# Mutating a minibinder against a MoaD/ThiS family protein

The target is a MoaD/ThiS family protein from Candidatus Bathyarchaeota archaeon.

Target sequence: MTLTVKFLGSFKHICGRNRVIIDVKKSITIKELILKIVDTFPSLKNALIDPELEDPRPNTLIIINGKEISVLEGLNTLLKDGDEVVFVPVLHGG

Starting binder sequence: DNKVESKMELYEILREMVYNDPDSSGTKEEQWRPTLRGLLADQKEQLARYEAAKKKNRDVEQSIKDTKEIIAEIQKLLAQ

Modelled complex:
């Protein structure tokens, strides 16, 4: 299964690229994808995941094929082959 | 700075979802308003979790303030 991941704004600057191809052997949820991304790019951990809540949603919008996960199954949304996942930073602080 | 840039991007995406689809079919209208309502529900849940935190250090207090501001922005867009 092949996924396209895109990073906008500060996420792009932190990891040094705006696009990554992720190959996985089985269907995974968006939550599982985020854990793989953080494992691959440790510098993104505290940018993507709020350490107090241990939850990515305070820090990022998550858009799958043009739809934000709030109209899907949230963090449990199952990803399929060819999905495009976009992470958009949410202003936090200031 | 990065904080200002990030807020502008979030606002632009929310605005694009509301305004670039003003006369769309019911399907598109059904997507952007439910998305804003879903995001509002998520923000309210996050606020409750921050307010229930055992320690309310400076970072948690800032998160409460920011979450309230985001809630207000979403409510303003929904009122349009």

All structures and binding effects here are computed predictions, not experimental measurements.

## Design 1

Problem: What does Gln46Phe, in helix 2, do to the starting binder?

Solution: Predicted affinity is much higher, and this design becomes the baseline. Glutamine rests against target Leu53 and Pro58; phenylalanine also reaches Arg57, probably covering this largely nonpolar patch better. The binder shifts, and its Asp42 and Glu45 form salt bridges with target Arg57.

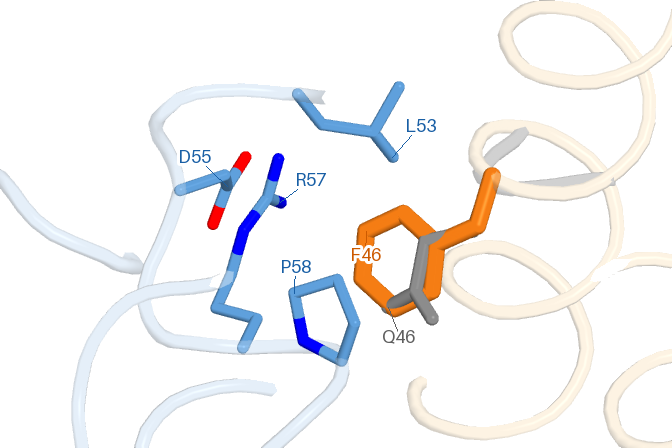
Gln46Phe, with the old side chain gray, the new one orange, and target Leu53, Asp55, Arg57 and Pro58 blue. Dashes in these pictures mark polar contacts in a single prediction; some don't hold up in repeat predictions, and the text doesn't count them.

## Design 2

Problem: How do Pro34Ala and Glu45Trp fare together in helix 2?

Solution: Computed binding goes down, so the baseline stays. Binder residue 34 grazes target Val71 either way. Tryptophan finds no lasting partner, and the salt bridges from binder Glu45 and Asp42 to target Arg57 vanish, a plausible cause.

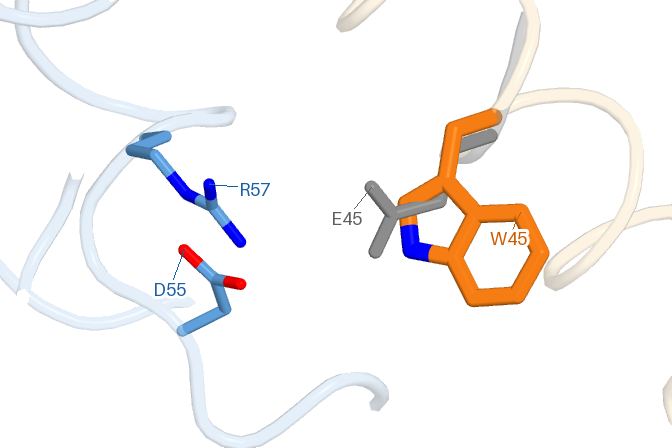
Glu45Trp beside target Asp55 and Arg57.

## Design 3

Problem: What follows from Thr35Asn with Glu45Asp, also in helix 2?

Solution: The pair is predicted to be strongly deleterious and is dropped. Where threonine made only glancing contacts, asparagine hydrogen-bonds to the target's Glu68 backbone and leans on its Val71. Aspartate, however, seems too short to reach target Arg57, and binder Asp42 loses its bridge too. Either mutation could be responsible.

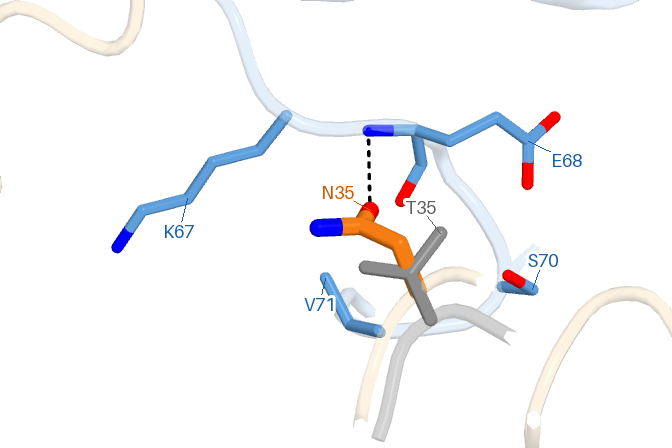
Thr35Asn near target Lys67, Glu68, Ser70 and Val71.

## Design 4

Problem: What happens when Leu10Gly removes a side chain from helix 1?

Solution: The mutation is expected to enhance affinity and joins the baseline. Leucine lay against target Leu61 and Val90, which glycine hardly reaches. Binder Leu14 now settles onto target Leu61 and Ile63, so losing bulk may let the helix sit better, despite glycine's usual cost to helix stability.

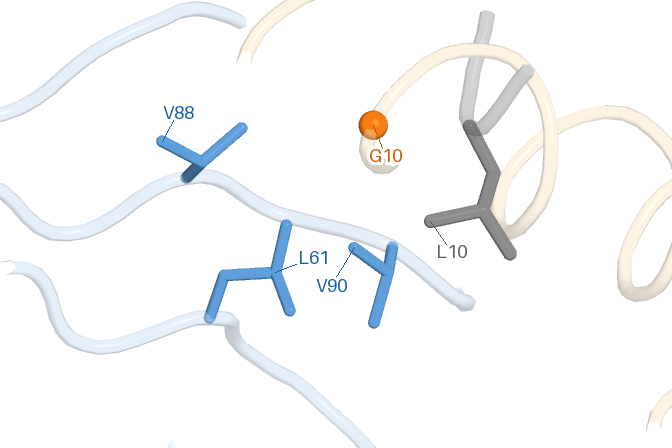
Leu10Gly facing target Leu61, Val88 and Val90.

## Design 5

Problem: How does the binder respond to Arg49Val in helix 2?

Solution: Predicted affinity is lower, and arginine stays. Valine still touches target Leu53 but gives up the hydrogen bond to its backbone and the salt bridge to target Asp55. The cost could come from those losses or from placing a beta-branched side chain, one that forks next to the backbone, in a helix.

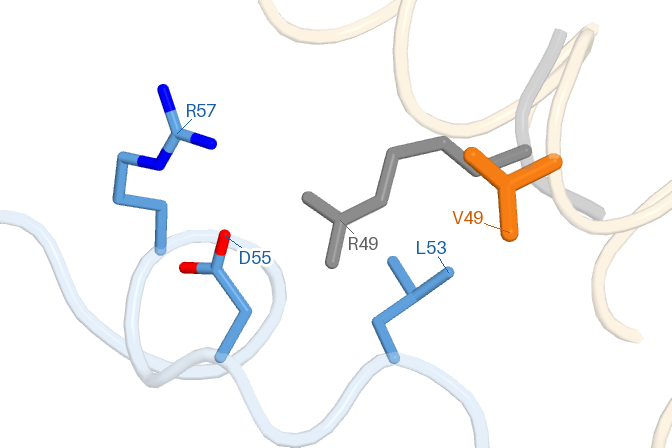
Arg49Val with target Leu53, Asp55 and Arg57.

## Design 6

Problem: Does Tyr50Trp, in helix 2, make a difference?

Solution: It is predicted to be neutral and is not adopted. Tyrosine hydrogen-bonds to target Asp50 and lies against Glu52 and Leu53, whereas tryptophan covers target Leu53 and Pro58. The new nonpolar contact may offset the lost polar one.

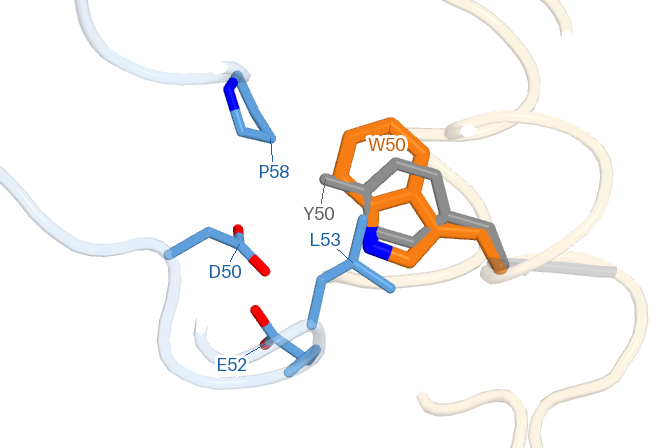
Tyr50Trp among target Asp50, Glu52, Leu53 and Pro58.

## Design 7

Problem: What is the effect of Leu14Phe in helix 1?

Solution: It is expected to reduce affinity, so leucine remains. Phenylalanine keeps leucine's contacts with target Leu61 and Ile63 but not Glu68, and binder Lys3 leaves target Leu91. The rigid ring may fit this spot less well.

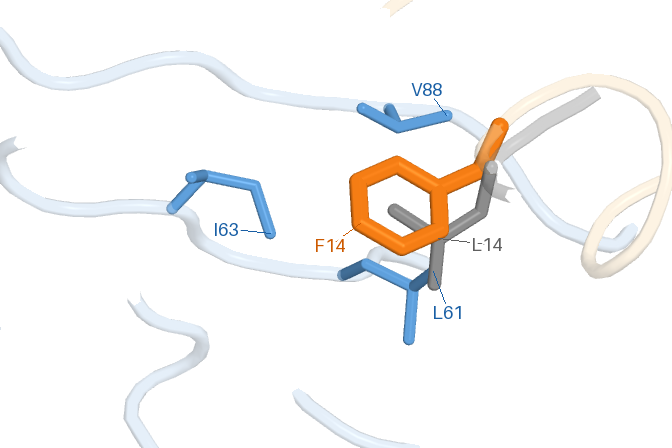
Leu14Phe near target Leu61, Ile63 and Val88, with the old binder superimposed on the new pose.

## Design 8

Problem: What does Ala53Leu do in a binder loop?

Solution: Computed binding is about the same, and the baseline stands. Alanine has no lasting target contact, and leucine only brushes target Glu52. Elsewhere, binder Asp21 gains a salt bridge to target Lys67, while binder Tyr50 loses contact with target Glu52.

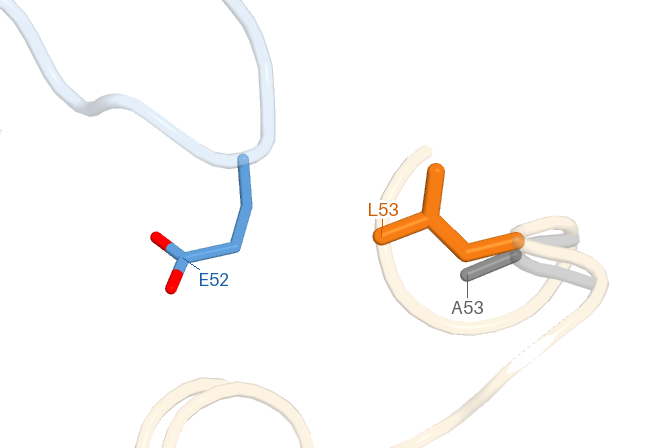
Ala53Leu beside target Glu52.

## Design 9

Problem: How does Leu14Tyr in helix 1 combine with Phe46Leu in helix 2?

Solution: Predicted affinity is lower, and neither is kept. Tyrosine hydrogen-bonds to the backbone of target Gly66 and Glu68 but leaves Leu61. Binder Leu46 meets the same target residues as phenylalanine, with a smaller surface. Poorer nonpolar packing at either site could explain the result.

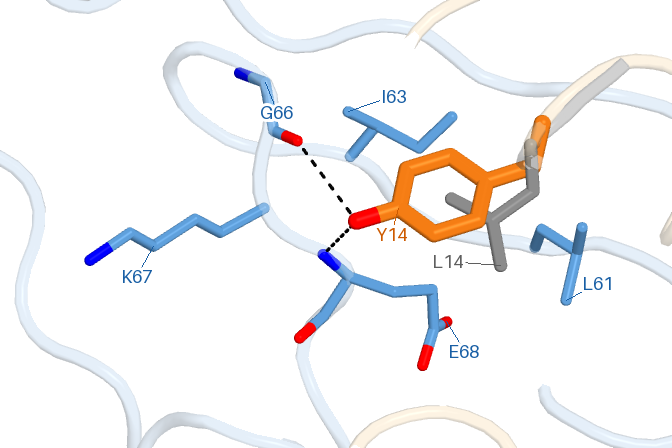
Leu14Tyr with target Leu61, Ile63, Gly66 and Glu68.

## Design 10

Problem: What happens when Asp42Asn removes a charge from helix 2?

Solution: This is predicted to be deleterious, so aspartate stays. Asparagine avoids a like charge near target Glu68, but forfeits the salt bridge to target Arg57, which appears to matter more. Binder Lys7 also loses its hydrogen bond to the target's Pro58 backbone.

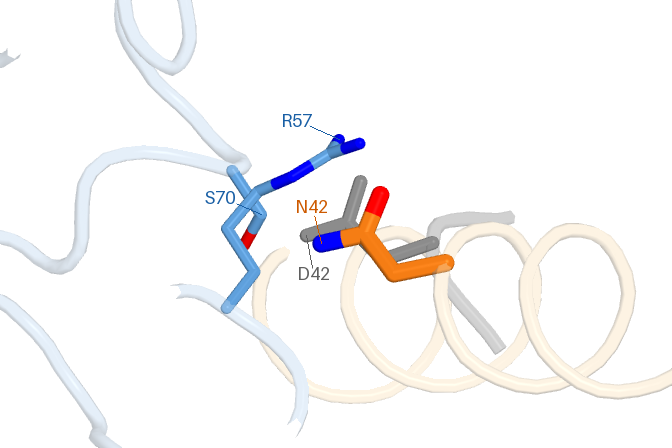
Asp42Asn near target Arg57 and Ser70.

## Design 11

Problem: What comes of Lys7Arg in helix 1 together with Pro34Ala in helix 2?

Solution: Computed binding goes up, and both enter the baseline. Lysine hydrogen-bonds to the backbone of target Pro58; arginine also reaches that of Arg57, while still lying against target Val90. Binder residue 34 continues to skim target Val71. Arginine's extra reach may help, but its effect is not isolated.

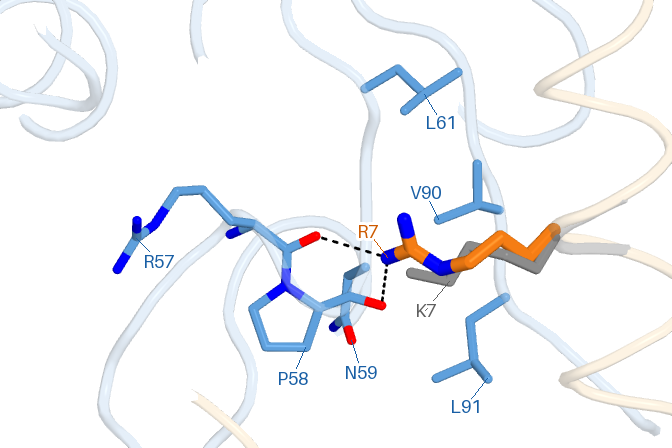
Lys7Arg with target Arg57, Pro58 and Val90.

## Design 12

Problem: How do Phe46Val in helix 2 and Val60Leu in helix 3 perform?

Solution: Predicted affinity is far lower, and both are discarded. Binder residue 60 contacts target Glu52 either way, but binder Val46 loses target Leu53, retaining Arg57 and Pro58. Uncovering that nonpolar patch is the likelier cause, although the mutations are not separated.

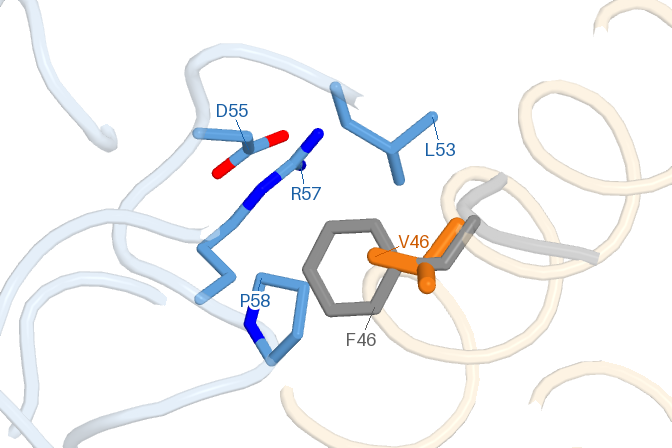
Phe46Val facing target Leu53, Arg57 and Pro58.

## Design 13

Problem: What about Arg7Leu in helix 1 with Arg49Thr in helix 2?

Solution: Computed binding goes down sharply, so the baseline holds. The new side chains still touch target Val90 and Leu53, respectively, but the arginines' hydrogen bonds to the target backbone disappear, as does the bridge to target Asp55. Threonine's beta branch may also strain the helix. Each mutation's share is unknown.

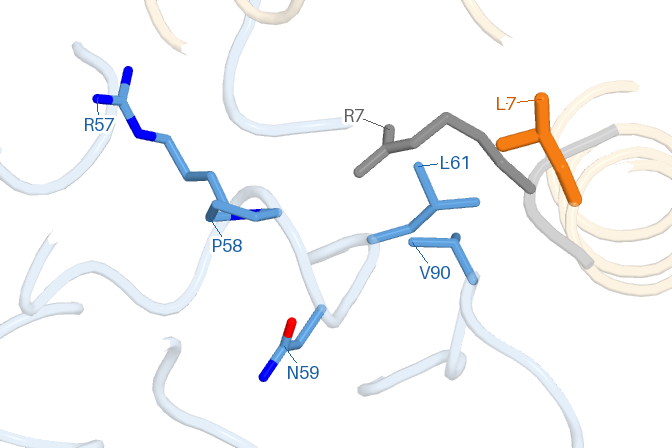
Arg7Leu near target Arg57, Pro58 and Val90.

## Design 14

Problem: What results from Arg49Asp in helix 2 plus Asp59Asn in helix 3?

Solution: The pair is predicted to be neutral and is left out. Binder residue 59 has no stable target contact in either form. Aspartate at 49 still touches target Leu53, but loses the hydrogen bond to its backbone and the bridge to target Asp55. This suggests those bonds are dispensable.

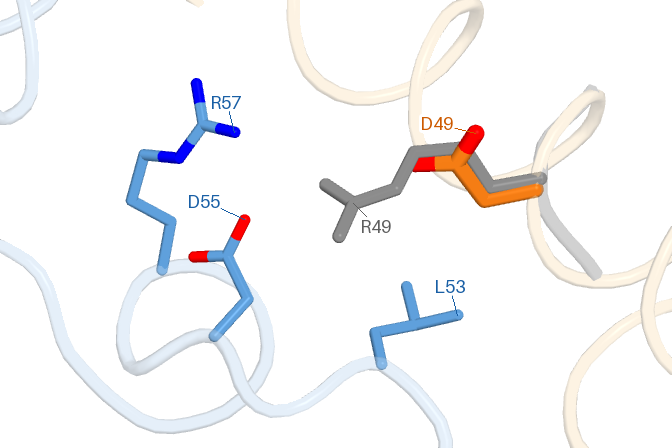
Arg49Asp beside target Leu53, Asp55 and Arg57.

## Design 15

Problem: How does Arg7Phe fare alone in helix 1?

Solution: It is expected to reduce affinity and is not kept. The ring preserves contact with target Val90 but cannot hydrogen-bond to the backbone of target Arg57 and Pro58. Although binder Lys3 takes over the Pro58 bond, a bulky nonpolar group may be ill suited beside this polar backbone.

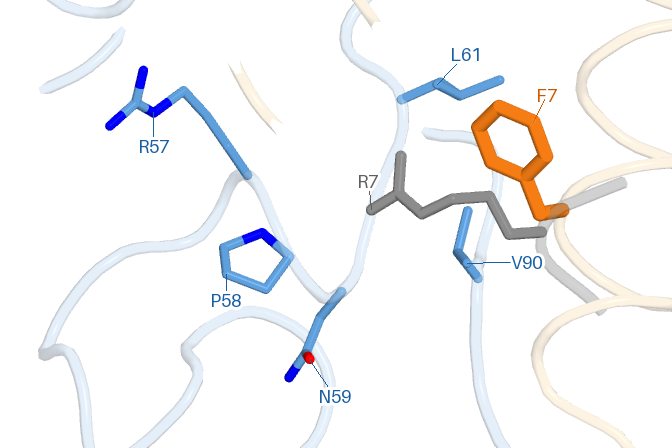
Arg7Phe with target Arg57, Pro58 and Val90.

## Design 16

Problem: What does the loop mutation Ala53Leu do on the current baseline?

Solution: Predicted affinity is essentially unchanged, so alanine stays. Leucine just reaches target Glu52 and Leu53, where alanine had no lasting contact, and probably buries too little surface to matter.

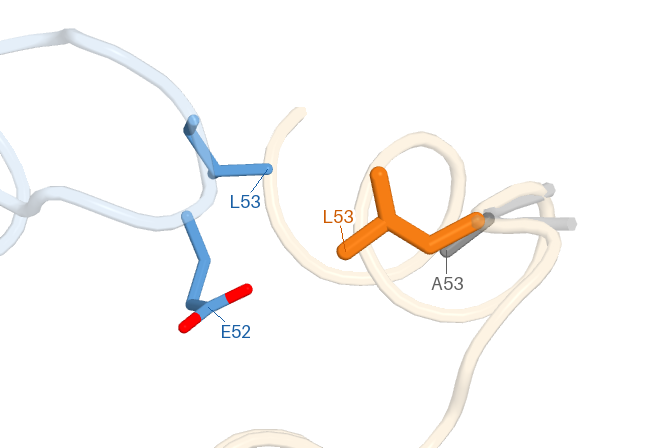
Ala53Leu near target Glu52 and Leu53.

## Design 17

Problem: What is the effect of Ser6Ala in helix 1 with Asp59Asn in helix 3?

Solution: Computed binding holds level, and neither is adopted. Alanine extends serine's contact with target Val90 to Leu91 and His92, while asparagine now grazes target Glu52. Added contacts evidently do not guarantee a predicted gain.

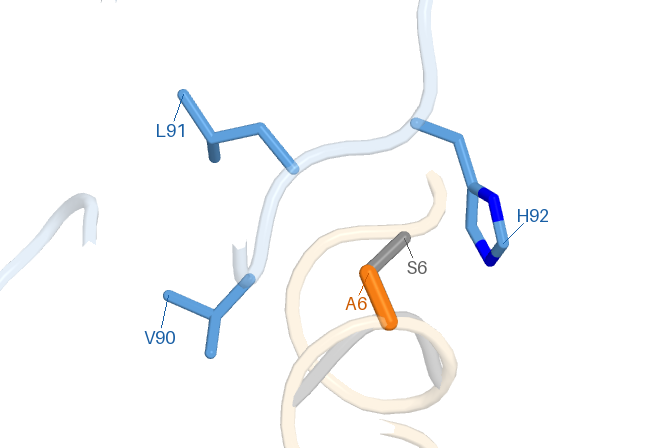
Ser6Ala alongside target Val90, Leu91 and His92.

## Design 18

Problem: What do Asp1Leu, at the binder's N-terminus, and Arg7Ala, in helix 1, do together?

Solution: They are predicted to be beneficial and join the baseline. Where aspartate only brushed the target's tail, binder Leu1 forms a backbone-to-backbone hydrogen bond with target Gly93. Alanine loses arginine's hydrogen bonds but stays against target Val90, while binder Lys3 and Ser6 bond to the backbone of target Pro58 and Pro89, respectively. A small residue may let the helix nestle closer, though neither mutation can be credited alone.

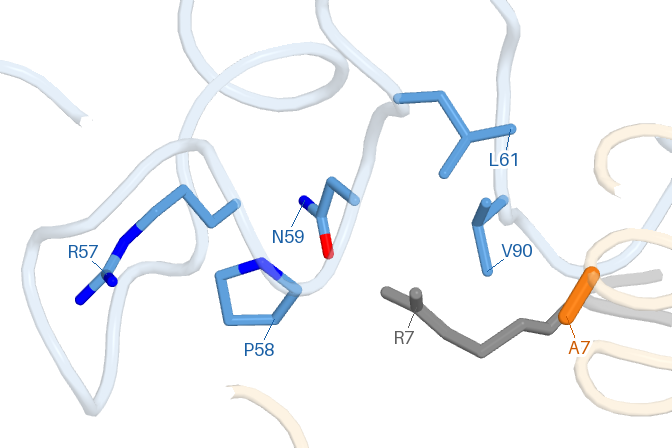
Arg7Ala facing target Arg57, Pro58 and Val90.

## Design 19

Problem: What happens with Arg49Gly in helix 2?

Solution: The mutation is predicted to be neutral, and the baseline is retained. Glycine makes none of arginine's polar bonds and scarcely meets target Leu53. Lost contacts therefore do not explain valine's earlier cost; beta branching fits better, although the baselines differ.

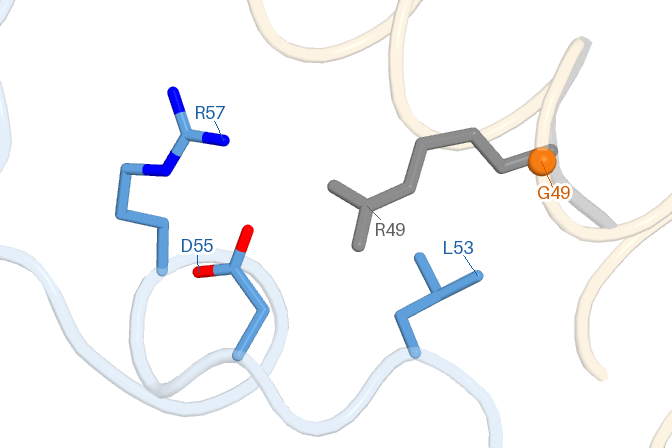
Arg49Gly with target Leu53, Asp55 and Arg57.

## What this target wants from a binder

Design 18 is the best overall, with much higher predicted affinity than the start. Relative to that start, it carries Asp1Leu, Lys7Ala, Leu10Gly, Pro34Ala and Gln46Phe.

Final sequence: LNKVESAMEGYEILREMVYNDPDSSGTKEEQWRATLRGLLADQKEFLARYEAAKKKNRDVEQSIKDTKEIIAEIQKLLAQ

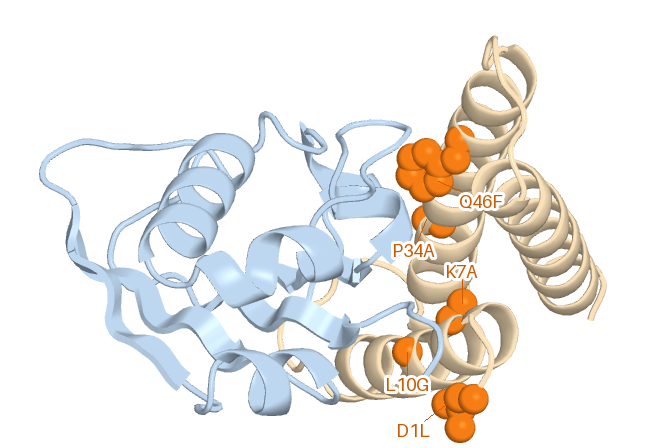
The final complex, with the target pale blue, the binder pale orange and side chains that differ from the start as orange spheres.

In binder helix 2, the predictions favor phenylalanine at 46, covering target Leu53, Arg57 and Pro58, with aspartate at 42 and glutamate at 45 pairing with target Arg57. Binder position 50 accepts tyrosine or tryptophan, and 49 tolerates arginine, glycine or, in a paired mutation, aspartate.

In binder helix 1, they favor leucine at 14 against target Leu61 and Ile63, and glycine over leucine at 10. Hydrogen bonds from the binder's N-terminal region to the target backbone also appear useful, with either arginine at 7 or, better, alanine there combined with leucine at 1.

The predictions argue against aromatic rings at binder positions 7 and 14, valine at 49, and removing the charge at 42. On the less certain evidence of paired mutations, they also disfavor leucine at 7, threonine at 49, replacing Glu45 and shrinking Phe46.